Tuning a minibinder against a SnoaL-like enzyme from Inhella

The starting design is a helical minibinder of 91 residues that sits against a loop-rich surface of its target, a putative SnoaL-like aldol condensation-catalyzing enzyme from Inhella. All structures and binding effects described here are computed rather than measured.

Target sequence: MDCQALEAEDLLRQFWQLANTQQWTAMGQLLDPGLRYEVPQTREFITGREGFVDFFATWPQPWRVEVERCIAQGDQLAVQMSFHDDSGSPMTCVGFYELAGGRIRRIVEYWPVNYEPPARHSAHVQRLP

Starting binder sequence: MIDFESEKVQKIMKKVLSEDQQEEFKSAMRKFFEENQDLIESGDFVELQARFREALEELLAEMDDLTLIERFFLFMRFMQELQKFLRELRQ

Helix 4 of the binder makes most of the contacts. Its early turns lie against the target's aromatic F55, W59 and W111, its middle meets the target loop around D85 and S89, and its far end runs along the target from V113 to E116. Helices 1 and 3 add contacts at the edges. Each variant is made from, and compared with, the best design so far, called the template.

Q: Is the target predicted to be bound less tightly after I69S, early in helix 4?

A: No, more tightly. The isoleucine rests against target F55 and W59. Serine keeps those contacts and adds hydrogen bonds to target T58, including its backbone. Binder V16 also reaches target P60, and binder L68 moves from target E44 to F55, while a few edge contacts lapse. A small hydroxyl side chain probably lets the helix settle where it can pair with T58. This variant becomes the template.

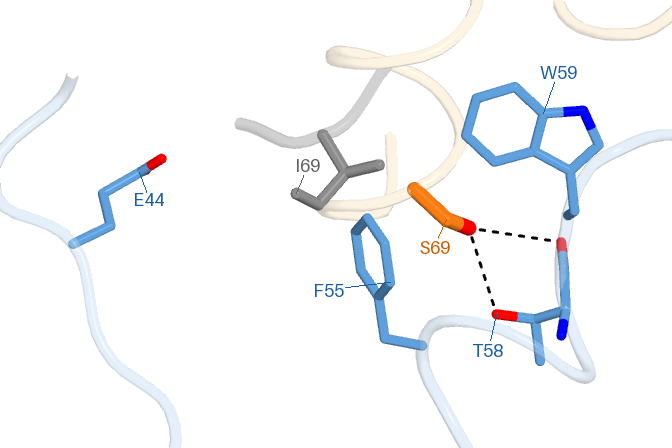
I69S near target E44, F55, T58 and W59, with the old side chain gray, the new one orange and target residues blue. Only one of the repeated predictions is pictured each time, with dashes for its possible hydrogen bonds; the text goes by what most predictions agree on, which may be fewer bonds.

Q: Is the M63F variant, changed in a binder loop, expected to keep, gain or lose binding?

A: It is likely to keep it. Neither methionine nor phenylalanine touches the target consistently, so exchanging these hydrophobic side chains has little to act on at the interface. The template stays.

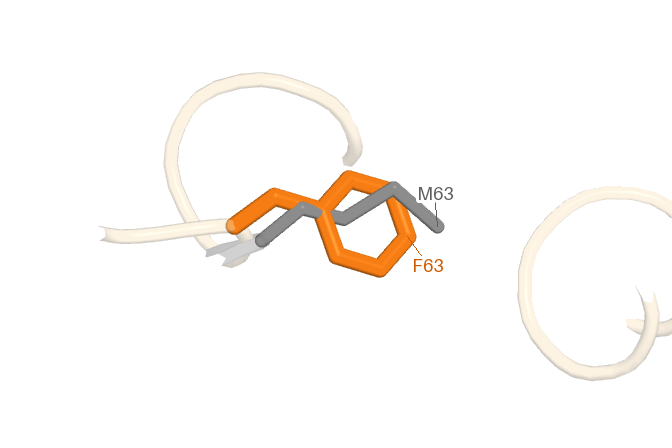
M63F, with no target residue close enough to be drawn.

Q: Is the predicted effect of R87D, late in helix 4, positive, negative or null?

A: Strongly negative. The arginine lies against target E116, and aspartate puts a negative charge beside that glutamate. Repulsion is the likely cause, and nearby contacts shift too: binder V46 leaves target P118, and binder Q83 leaves target Y115. The change is dropped.

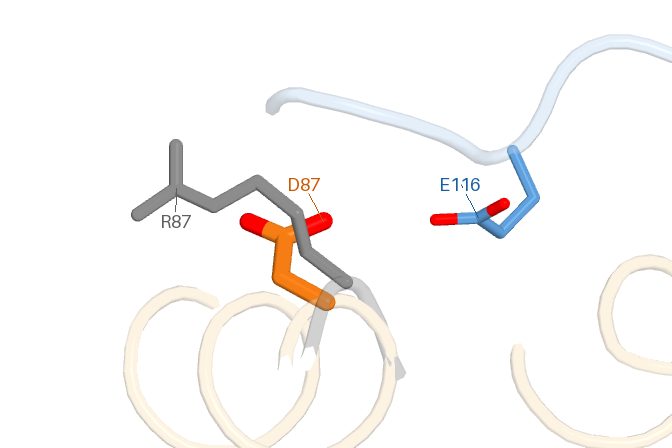
R87D beside target E116.

Q: Should I prioritize L86K, also late in helix 4, when choosing which binders to make?

A: No, predicted binding falls sharply. Leucine leans on target E116, whereas lysine finds no lasting contact despite its complementary charge. On helix 3, binder Q49 loses its hydrogen bond to the E116 backbone and its contact with target Y115, and V46 loses target P118. Leucine may help hold this stretch of the target against both helices, and it stays in the template.

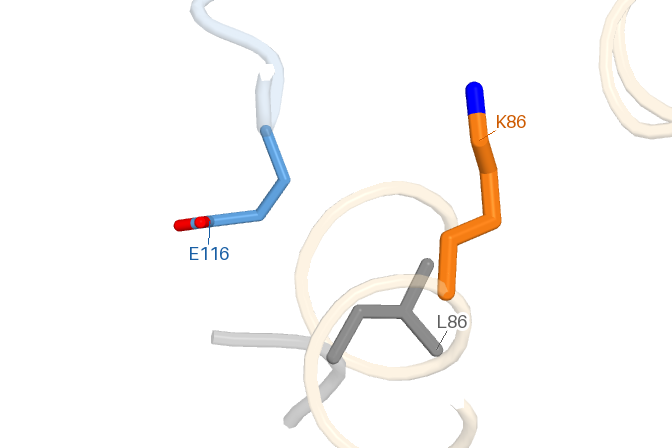
L86K beside target E116.

Q: Do L68Q, R77H and Q80L, all in helix 4, together leave the predicted affinity intact?

A: No, it drops. Glutamine at 68 still touches target F55. Histidine at 77 replaces the salt bridge to target D85 with a hydrogen bond and no longer reaches target G88 or the S89 backbone. Leucine at 80 touches target S89 and N114, but its side chain cannot make glutamine's hydrogen bond to the S89 backbone. A weaker polar grip on this loop is a plausible cause, though no single change can be blamed. None is kept.

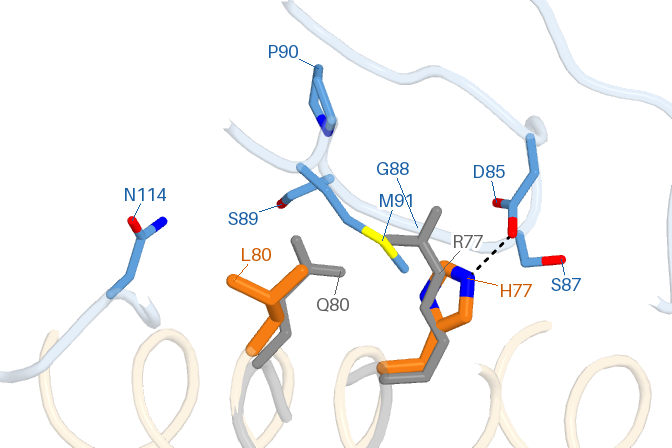
R77H and Q80L near target D85, S87, S89, M91 and N114.

Q: Is the target expected to be held less tightly after R87S in helix 4?

A: No, about equally tightly. Serine stays against target E116, as arginine does, and forms a hydrogen bond with it. Read alongside R87D, this suggests that the position can do without a positive charge but tolerates a negative one poorly. The template keeps arginine.

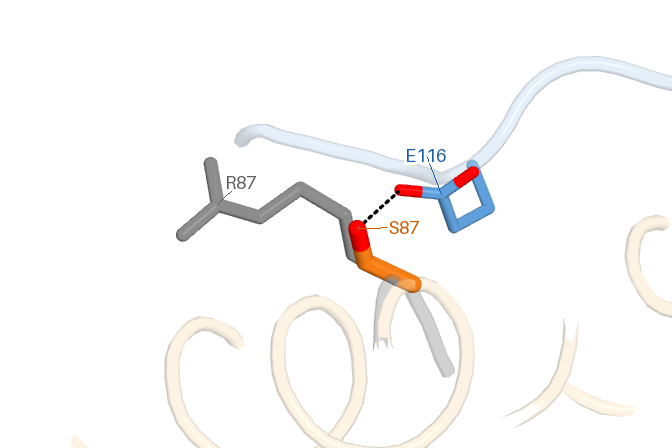
R87S beside target E116.

Q: Is the I12K variant, changed in helix 1, expected to keep, gain or lose binding?

A: It is likely to keep it. Isoleucine only grazes target S87, while lysine lies against it and hydrogen-bonds to its backbone. Meanwhile, binder Q80 stops packing against target S89. The new bond at the edge brings no evident net benefit, and the template is unchanged.

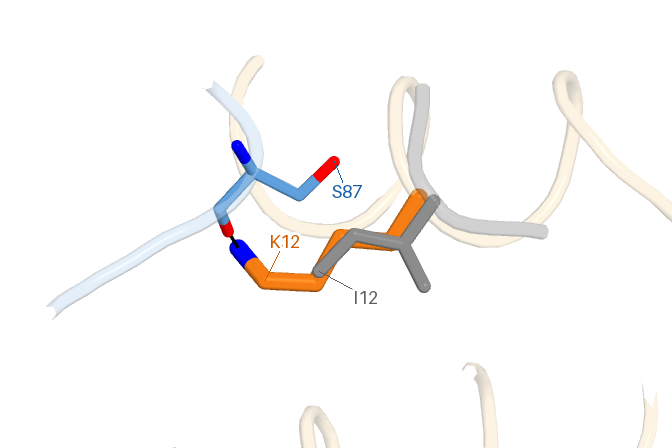
I12K beside target S87.

Q: Is the combined effect of K8N in helix 1 and S69G and Q83Y in helix 4 predicted to be positive, negative or null?

A: Negative. Binder position 8 is at the fringe with either side chain. Glycine at 69 gives up the hydrogen bonds to target T58 and only brushes the surrounding surface. Tyrosine at 83 covers target N114, Y115 and E116 but lacks glutamine's hydrogen bond to E116. Given the benefit of I69S, removing the serine is a reasonable suspect, although these changes are not separated. All are set aside.

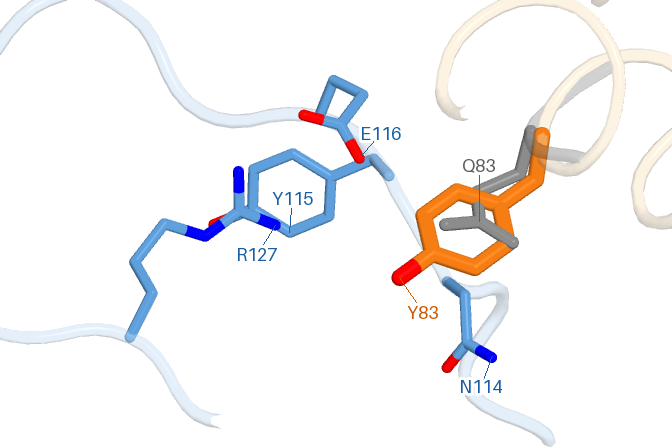
Q83Y near target N114, Y115, E116 and R127.

Q: Should I prioritize a variant with K15M in helix 1 and F73N and R77Y in helix 4?

A: No, predicted binding falls. Methionine at 15 touches target Q61 just as lysine does. Asparagine at 73 stays against target W59 and P60, leaves S87, and hydrogen-bonds to Q61 and D85. Tyrosine at 77 retains only the contact with target S87, losing the D85 salt bridge and the S89 backbone bond. The new polar contacts apparently cannot make up for what the aromatic ring and the arginine supply together. The template stands.

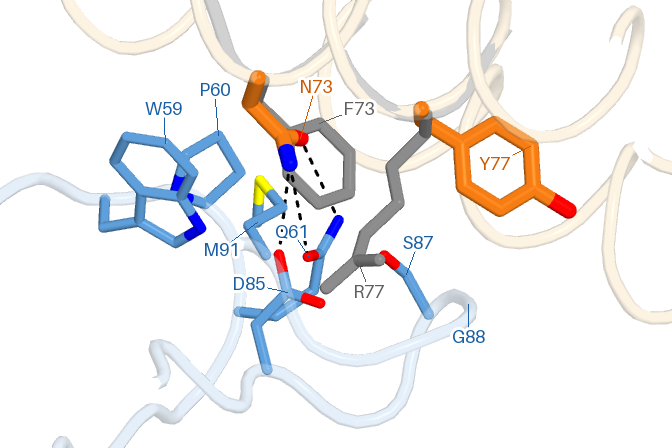
F73N and R77Y near target W59, P60, Q61, D85 and S87.

Q: Do K15R in helix 1 and F75L and L86P in helix 4 leave the predicted affinity intact?

A: No, it drops steeply. Arginine at 15 adds a hydrogen bond to target Q61, and leucine at 75 loses a glancing contact with target V113. Proline at 86 still touches target E116, but binder Q49 comes away from that residue, backbone bond included. Proline has no backbone NH and tends to distort helices, so it is the likeliest culprit, though it is not tested alone. Nothing carries forward.

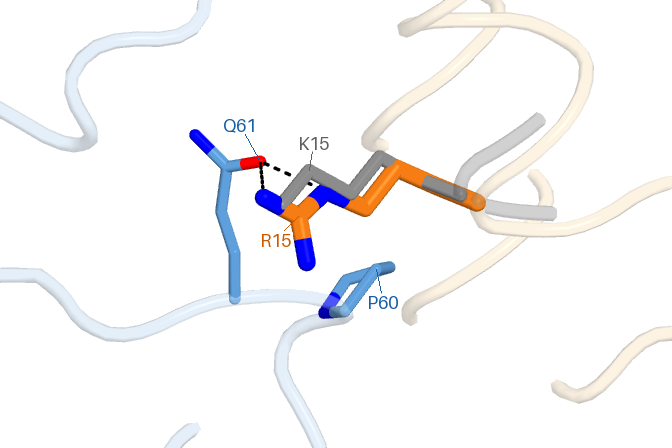
K15R near target P60 and Q61.

Q: Is the target predicted to be bound less tightly after Q83D in helix 4?

A: Yes, less tightly. Glutamine lies along target N114 and Y115 and hydrogen-bonds to E116. Aspartate bonds to N114 instead and brings a like charge close to E116. Binder Q49 also switches its backbone hydrogen bond from target E116 to N114. As with R87D, an acid near this glutamate seems to unsettle the region. Glutamine stays.

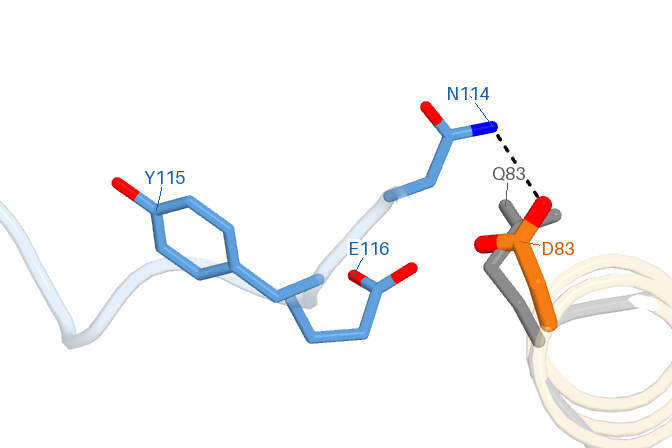
Q83D near target N114, Y115 and E116.

Q: Is the variant with R77Q, R87S and R90Y, all in helix 4, expected to keep, gain or lose binding?

A: It is likely to lose a great deal. Glutamine at 77 preserves the bond to the target's S89 backbone but loses the D85 salt bridge, and binder Q80 lets go of S89. Serine at 87 still touches target E116. Tyrosine at 90 has no persistent contact, giving up arginine's salt bridge to E116 and its hydrogen bond to the target's P117 backbone. Since R87S alone is neutral, suspicion falls on the changes at 77 and 90, in unknown shares. The variant is discarded.

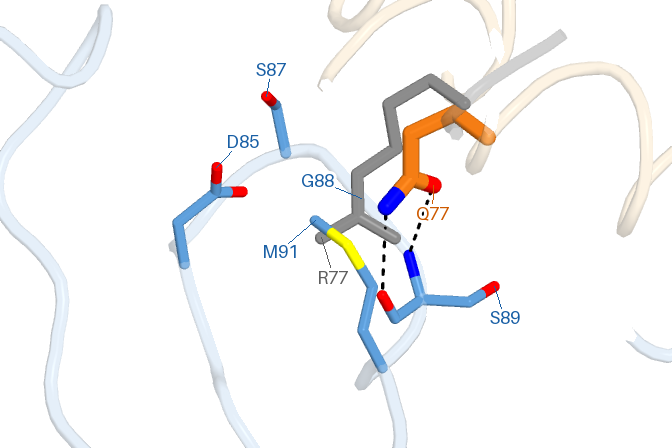
R77Q near target D85, S87, G88, S89 and M91.

Q: Is the effect of L68F, early in helix 4, on predicted affinity positive, negative or null?

A: Essentially null. Phenylalanine keeps leucine's contact with target F55 and also reaches target E44. There seems to be room for a ring here but little reward for it. The template keeps leucine.

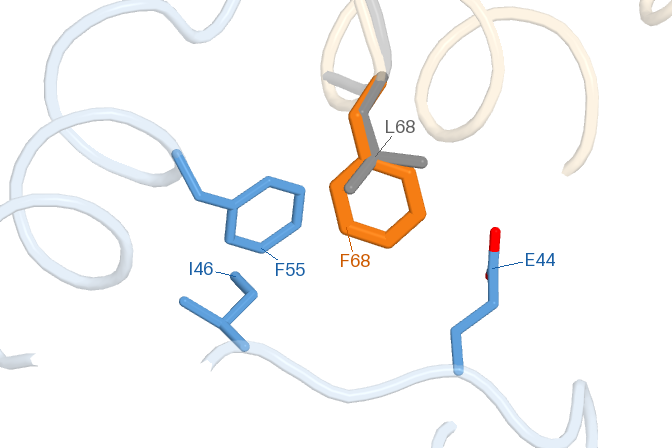
L68F near target E44, I46 and F55.

Q: Should I prioritize Q83V in helix 4?

A: There is no particular reason to, as predicted binding is about the same. Valine keeps the contact with target Y115 but loses N114 and the hydrogen bond to E116. That bond therefore looks dispensable, which suggests that Q83D suffers more from its charge than from the missing bond. The template does not change.

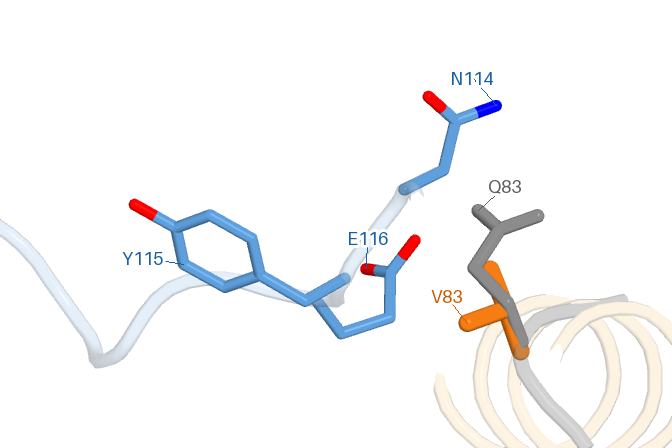
Q83V near target N114, Y115 and E116.

Q: Do K15H in helix 1 and L68H and F72M in helix 4 leave the predicted affinity intact?

A: Yes, it is intact. Histidine at 15 adds a hydrogen bond to target Q61, and histidine at 68 stays against target F55. Methionine at 72 meets the same target residues as phenylalanine: F55, W59 and W111. A flexible hydrophobic side chain appears able to serve this aromatic patch, at least in this combination. With no gain, the template stays.

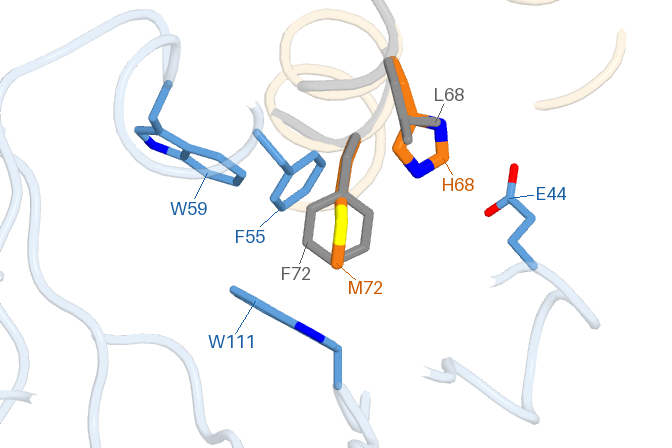
F72M and L68H near target E44, F55, W59 and W111.

Q: Is the target expected to be held less tightly after K8R in helix 1, with M63F and T67I in the loop before helix 4?

A: No, more tightly. Arginine at 8 loses lysine's faint contact with target S87 and G88, and position 63 remains out of contact. Isoleucine at 67 settles against target T58, whereas the threonine it replaces has no regular partner. This added hydrophobic contact is a plausible source of the gain, and M63F alone is neutral, but T67I is not isolated. All three changes enter the template.

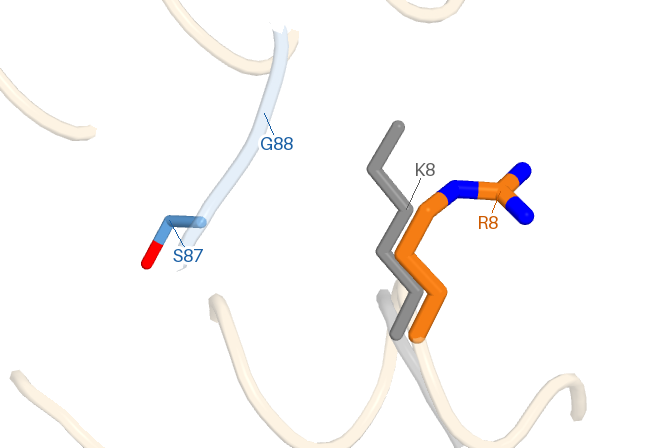
K8R near target S87 and G88.

Q: Is the L86R variant, changed late in helix 4, expected to keep, gain or lose binding?

A: It is likely to lose binding. Leucine touches target E116, while arginine touches both Y115 and E116 and hydrogen-bonds to the E116 backbone. However, binder Q49 loses its own bond to that backbone and its contacts with both residues. Every variant that replaces L86 breaks this Q49 bond, which suggests that leucine matters for supporting its neighbor. The template is retained.

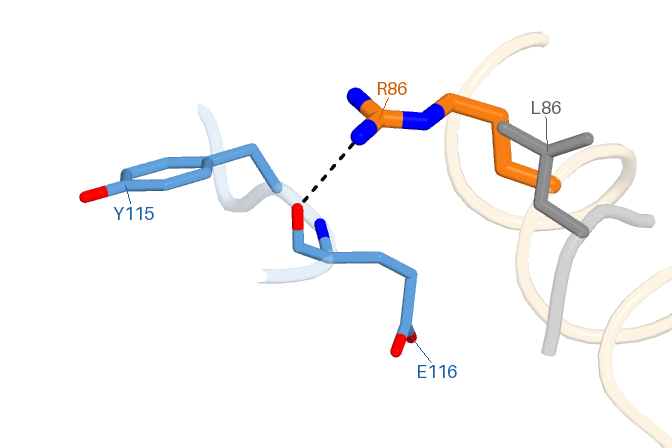
L86R near target Y115 and E116.

The best design overall carries I69S together with K8R, M63F and T67I. It is predicted to bind much better than the starting design, and its interface is modelled with confidence.

Final binder sequence: MIDFESERVQKIMKKVLSEDQQEEFKSAMRKFFEENQDLIESGDFVELQARFREALEELLAEFDDLILSERFFLFMRFMQELQKFLRELRQ

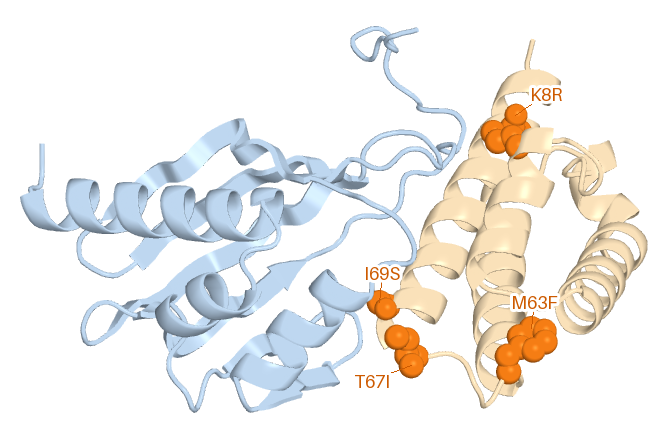
The whole final complex, with the target pale blue, the binder pale orange and the side chains that differ from the start shown as orange spheres.

Around the target's F55, T58, W59 and W111, the predictions favor a small hydrogen-bonding serine at binder position 69, flanked by hydrophobic side chains at 72 and 73 and possibly helped by isoleucine at 67. At the target's D85 and S89, they favor arginine at 77 and glutamine at 80, although that evidence comes only from combined changes. At target E116, they favor leucine at 86, an undisturbed Q49 and probably arginine at 90.

Binder positions 12, 15 and 68 appear permissive, and 83 and 87 accept valine and serine respectively. The predictions argue against acids at 83 or 87, against lysine, arginine or proline at 86, and against giving up the salt bridges from 77 and 90.